Minibinder replacements against a YCII-related domain-containing protein

The target was a YCII-related domain-containing protein.

Target sequence: MATEQYFIIVPDLPSAPRLAVRPKHFAKISQESPTSLPRTLFGGAYLSSQPTPEATSTPEKWPFAGSSLVLELPAGSGEGAVKEWLKNDPYSTGGVWDWENARIFKFKAGVSNVKELSTGGAAAVATASGDGETEA

Starting binder sequence: SEEEVKKEIKKLFEKFKDAAEAGASDKDLKKILKEIQKILNKYPGDYDELKYKLRMLQGIFGS

Modelled complex:
């Protein structure tokens, strides 16, 4: 099936209730299939500063500034489908995301494979415990 | 068997989703992922898709 991708940056609203909404956001992500569309190819929060070494293991304390993700959809879906996907996210319905300052870019993934992101075998599993995608 | 292992892991993923919907803490959610990791470490077999999903969810806490 032909697909298209979008790169998305969504700032948090001032005083966004991100921590309160965050578990529902996790539930939504856990329902996504890595093999069916629409799907998140890459995603995470972006931060206003890097966490201190002491804070790297406590993401709930990180200085969140927004979210960033790459979404993949069937070819021809268009930005309207992307916007609908984002607006149905708990971070949208729960008042976390600053919709008016969201940016959506048409995207083509170039480099997508680092060692810890490979889908092969034990190496991916051995290094995936507790880390995100690459250090991103 | 591989089929029984896959079935057990899929039940634990459903448990993760239900706990997250109920507002469980990062600690409680991580505990479920650790249970899945233990099963994958104990039983050899072809579990690539389940390992990939586990890896995705292990990174979720930065979202």
């Amino acid at each position: 099936m032909a697909t298209e991708q979008y790169f998305i940056i969504v700032p948090d609203l001032p005083s966004a209730p991100r921590l309160a909404v965050r578990p529902k956001h996790f539930a939504k992500i856990s329902q996504e299939s890595p093999t069916s569309l629409p799907r998140t190819l890459f995603g995470g929060a972006y931060l206003s500063s890097q966490p201190t070494p002491e804070a790297t293991s406590t993401p709930e304390k990180w200085p969140f500034a927004g979210s960033s993700l790459v979404l993949e959809l069937p070819a021809g879906s268009g930005e309207g489908a992307v916007k609908e996907w984002l607006k149905n996210d708990p971070y949208s319905t729960g008042g976390v995301w600053d919709w008016e300052n969201a940016r959506i870019f048409k995207f083509k993934a170039g480099v997508s494979n680092v060692k810890e992101l490979s889908t092969g075998g034990a190496a991916a599993v051995a290094t995936a415990s507790g880390d995100g995608e690459t250090e991103a | 068997s591989e089929e029984e292992v896959k079935k057990e892991i899929k039940k634990l993923f459903e448990k993760f989703k239900d706990a997250a919907e109920a507002g469980a803490s990062d600690k409680d959610l991580k505990k479920i992922l650790k249970e899945i990791q233990k099963i994958l470490n104990k039983y050899p077999g072809d579990y690539d898709e389940l390992k990939y999903k586990l890896r995705m969810l292990q990174g979720i806490f930065g979202s």

All structures were modeled, and the effects on binding are predictions that no experiment has tested.

1. L29I, in the binder's second helix, gave a far lower predicted affinity than the starting design. L29 had rested against target F26, whereas the mutant could not be placed reliably on the target. Isoleucine is as hydrophobic as leucine but branches closer to the backbone, so the site may depend on side-chain shape. The starting sequence remained the working design.

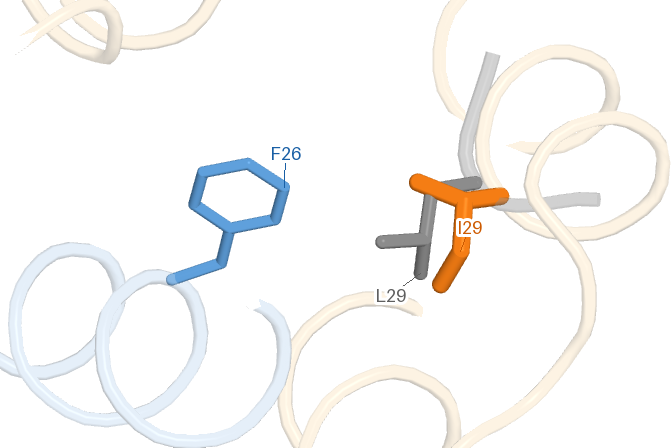
L29I laid onto the earlier design's pose beside target F26, with the old side chain gray, the new one orange and target residues blue. Only one of the repeated predictions is pictured each time, with dashes for its possible hydrogen bonds; the discussion ignores those that don't recur across predictions.

2. A20N, in the first helix, was computed to be strongly unfavorable and was dropped. The alanine had fitted against target F26 and A27. The asparagine instead touched target P23 and hydrogen-bonded to its backbone, while the binder shifted and its K17 and E21 lost contact with target Q31 and A27, respectively. A larger, polar side chain probably could not fit where the two helices approached closely.

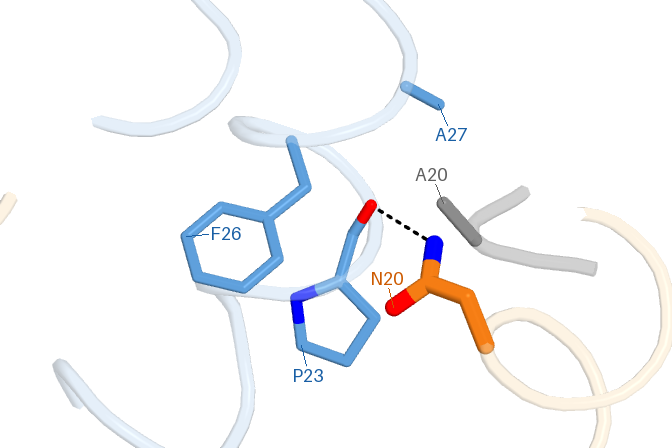
A20N with target P23, F26 and A27.

3. With Y52M, in the third helix, predicted affinity was higher, and this mutant became the working design. The tyrosine had leaned on target P34; the methionine kept that contact and also reached T35. Its flexible, unbranched side chain may have followed this target loop more closely than a rigid ring could.

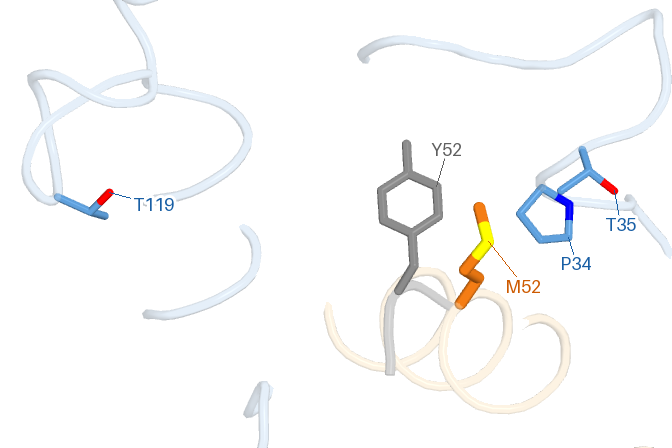
Y52M with target P34, T35 and T119.

4. I60Y, late in the third helix, lowered predicted affinity sharply, and the working design kept its isoleucine. I60 had nestled against target F26 and I29, but the model found no dependable placement for the tyrosine mutant. A bulky ring tipped with a hydroxyl was probably too much for this hydrophobic patch to accommodate.

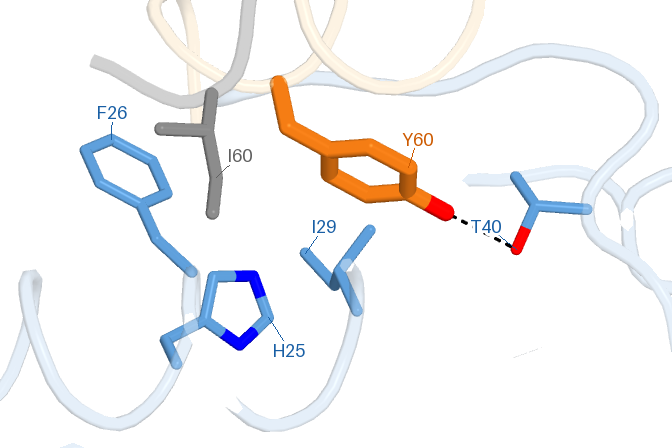
I60Y with target H25, F26, I29 and T40.

5. E21K, in the first helix, left predicted affinity essentially unchanged and was not adopted. Both glutamate and lysine lay against target A27. Since reversing the charge made little difference, the contact probably relied on the hydrocarbon stem that the two side chains share.

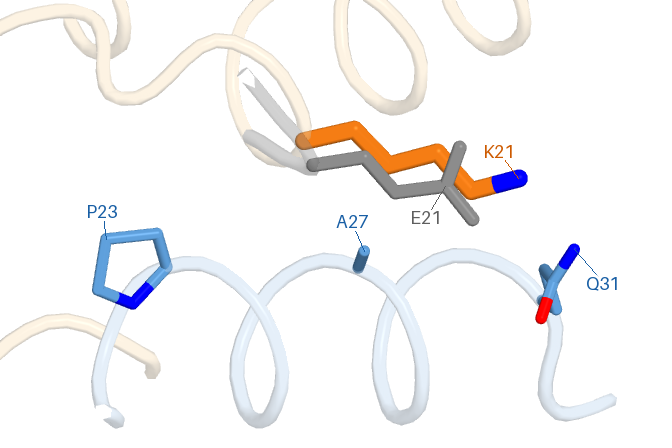
E21K with target P23, A27 and Q31.

6. F61H, in the binder's C-terminal loop, was computed to be highly unfavorable and was set aside. The phenylalanine had lain against target F26 while its backbone hydrogen-bonded to target R22. Histidine preserved the hydrogen bond but lost the F26 contact, and a new contact between binder E49 and target T35 did not compensate. The smaller, more polar ring was apparently a poor partner for F26.

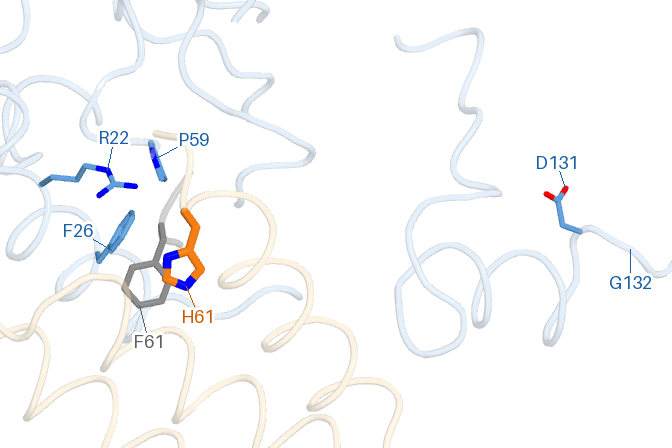
F61H with target R22, F26, P59, D131 and G132.

7. R55N, in the third helix, was computed to be about neutral, so the arginine stayed. Although R55 had touched target E116 in the starting model, it had no consistent partner in the working design, and neither did the asparagine. The position seemed to contribute little to the interface.

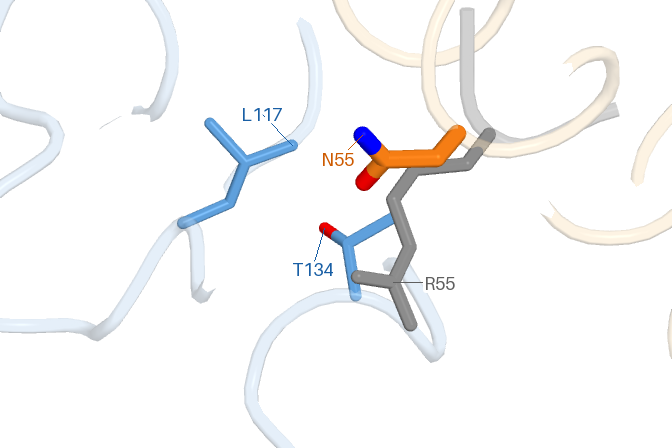
R55N with target L117 and T134.

8. For K17S, in the first helix, predicted affinity was about the same, and the lysine was retained. K17 had rested on target Q31, whereas the serine formed hydrogen bonds with S30 and Q31. Such bonds need not bring a net gain, perhaps because polar groups must give up bonds to water in order to make them.

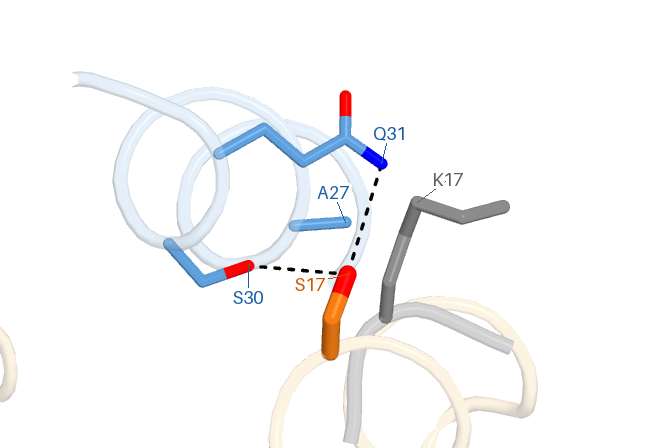
K17S with target A27, S30 and Q31.

9. I60V was computed to be favorable and joined Y52M in the working design. Like isoleucine, valine sat against target F26 and I29, so the contacts alone did not explain the gain. Valine is also branched and hydrophobic but is one carbon smaller. Taken with the tyrosine result, this suggested a tight site where a compact side chain let the helix settle more comfortably.

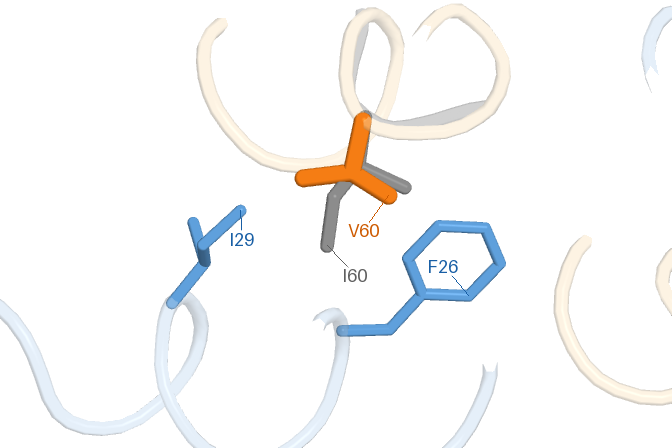
I60V with target F26 and I29.

10. K17R made no appreciable difference to predicted affinity and was not carried forward. Arginine lay along target Q31 just as lysine had. Both are long and positively charged, and the broader tip of arginine found no additional partner.

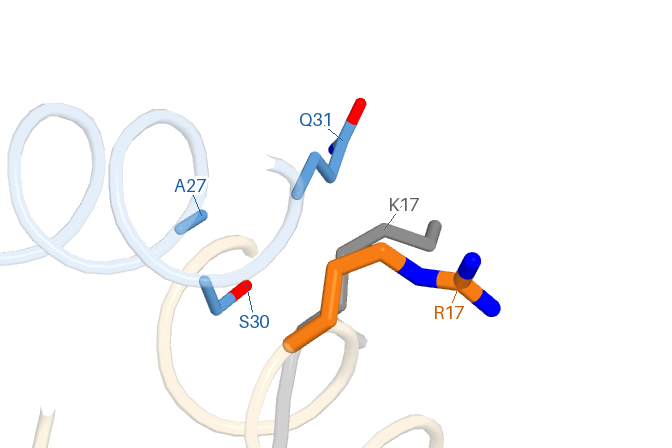
K17R with target A27, S30 and Q31.

11. Predicted affinity was much lower with K53L, in the third helix, and the replacement was discarded. The lysine had hydrogen-bonded to the backbone of target S30 and pressed against P34. Leucine only grazed target S30, E32 and P34, and the binder moved. Its side chain cannot donate a hydrogen bond, so the replacement probably removed an anchor near the end of the target helix.

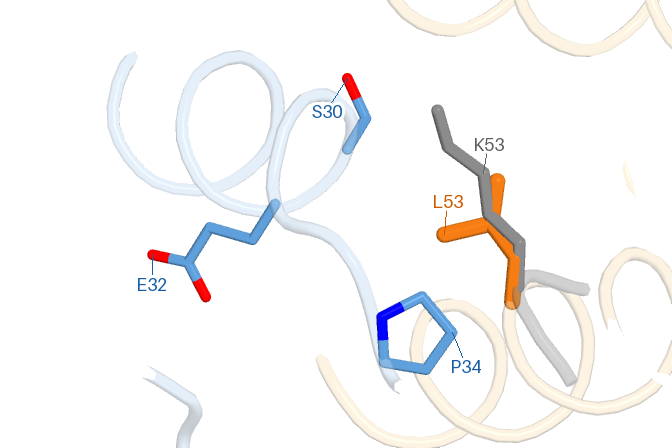
K53L with target S30, E32 and P34.

12. F16L, in the first helix, was computed to be very unfavorable, and the working design stayed as it was. F16 had rested against target S30, while the leucine mutant yielded no trustworthy arrangement of the complex. That contact hardly explained so large an effect. The ring may also have supported the binder's own helices, in a space that leucine could not fill.

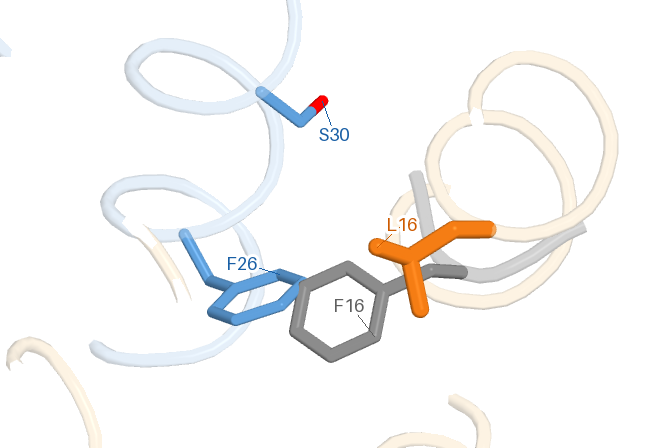
F16L with target F26 and S30.

13. K53E gave a lower predicted affinity and was not kept. The lysine's hydrogen bond to the target S30 backbone disappeared, the glutamate merely brushed S30 and P34, and the binder changed position. A carboxylate cannot donate to a backbone carbonyl as lysine can. Because uncharged leucine had cost even more, the missing hydrogen bond and weakened packing were a likelier common cause than charge repulsion.

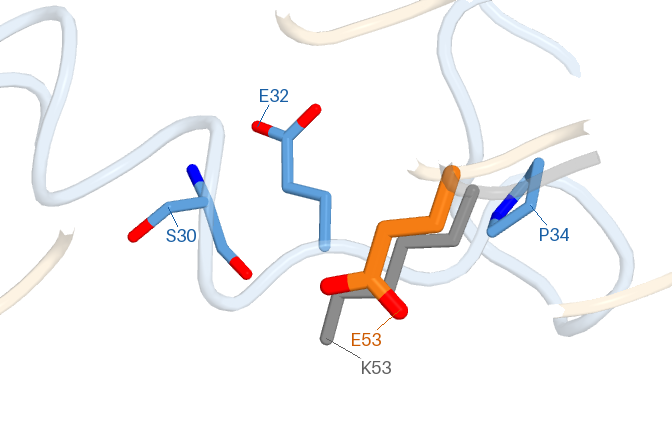
K53E with target S30, E32 and P34.

14. With F61Y, predicted affinity was far lower, so phenylalanine remained in place. Tyrosine kept the backbone hydrogen bond to target R22 and the packing against F26 and P59, yet the binder shifted. The preserved contacts did not account for the loss. One possibility was that the added hydroxyl was hard to fit into a snug, nonpolar space.

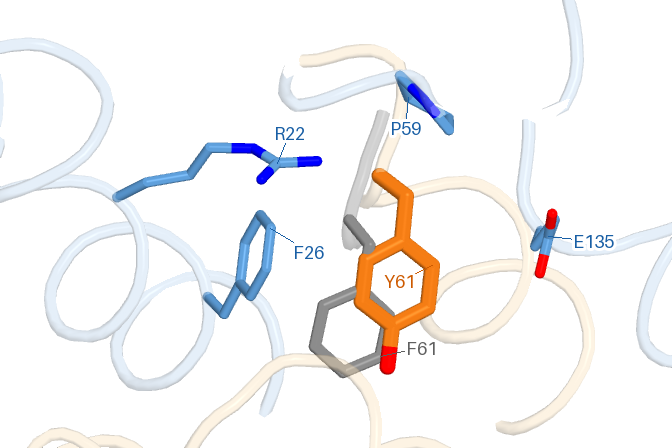
F61Y with target R22, F26, P59 and E135.

15. F61V was computed to be strongly unfavorable and was left out. Valine still touched target F26 but lost the P59 contact and the backbone hydrogen bond to R22. The binder shifted, bringing its F16 against target F26, and the backbone hydrogen bonds from binder G62 to target A45 and binder S63 to target Y91 were lost. Together with histidine and tyrosine, this suggested that the loop needed both the size and the nonpolar character of phenylalanine to sit properly.

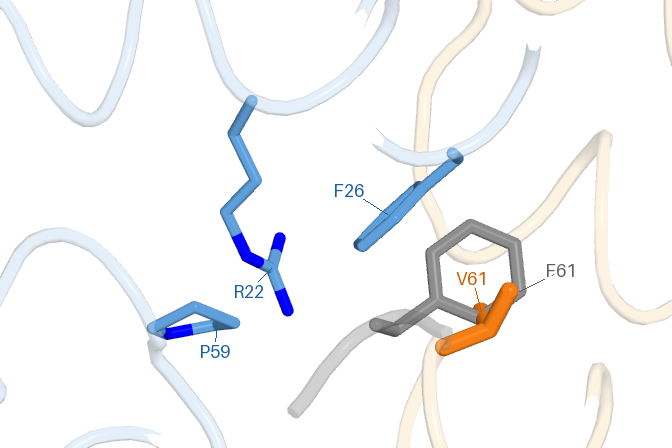
F61V with target R22, F26 and P59.

16. K17N left predicted affinity roughly level, and the working design was unchanged. Asparagine maintained the lysine's contact with target Q31 and added hydrogen bonds to S30, Q31 and the backbone of A27. As with serine, extra hydrogen bonds brought no clear benefit, which suggested a site tolerant of quite different polar side chains.

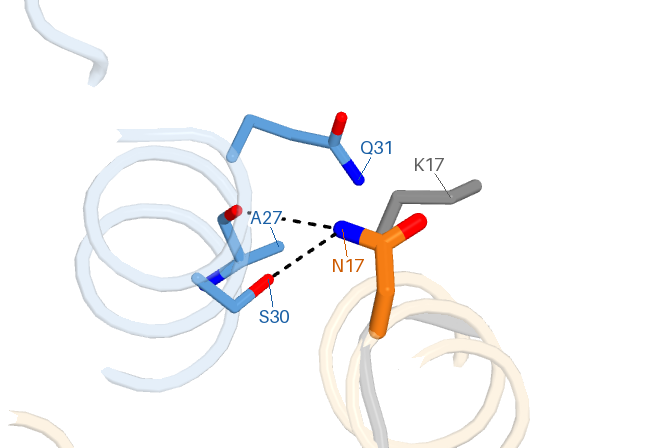
K17N with target A27, S30 and Q31.

The best design overall was Y52M/I60V. Its predicted affinity was much higher than that of the starting binder, and its interface was modeled with confidence.

Final binder sequence: SEEEVKKEIKKLFEKFKDAAEAGASDKDLKKILKEIQKILNKYPGDYDELKMKLRMLQGVFGS

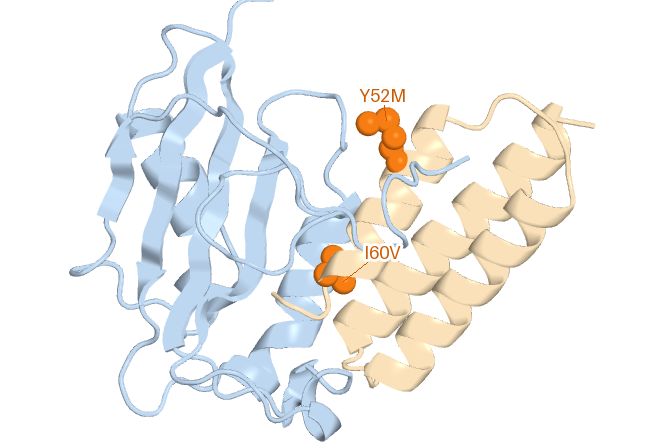
The whole final complex, with the target pale blue, the binder pale orange and the side chains that differ from the start as orange spheres.

The predictions favored a close, hydrophobic fit around the target helix bearing F26, A27, I29 and S30. On the binder, this meant a small alanine at 20, leucine at 29, compact valine at 60 and phenylalanine at both 16 and 61. Binder M56 and L57 also met target I29, and binder D26 formed a salt bridge with target R22 while lying near the like-charged target E60, but none of these binder positions was varied.

Toward the adjoining target loop, the models preferred flexible methionine at binder position 52, against target P34 and T35, and lysine at 53, able to hydrogen-bond to the target S30 backbone. They also favored an intact C-terminal loop, with binder F61, G62 and S63 making backbone hydrogen bonds to target R22, A45 and Y91. Binder positions 17, 21 and 55 accepted the polar or charged replacements tried, with little predicted gain or loss.

The predictions argued against added bulk or polarity at binder positions 20 and 60, against giving up the lysine at 53, and against even conservative replacements at 16, 29 and 61. For this target, they favored preserving the shape of the hydrophobic contact over adding hydrogen bonds around it.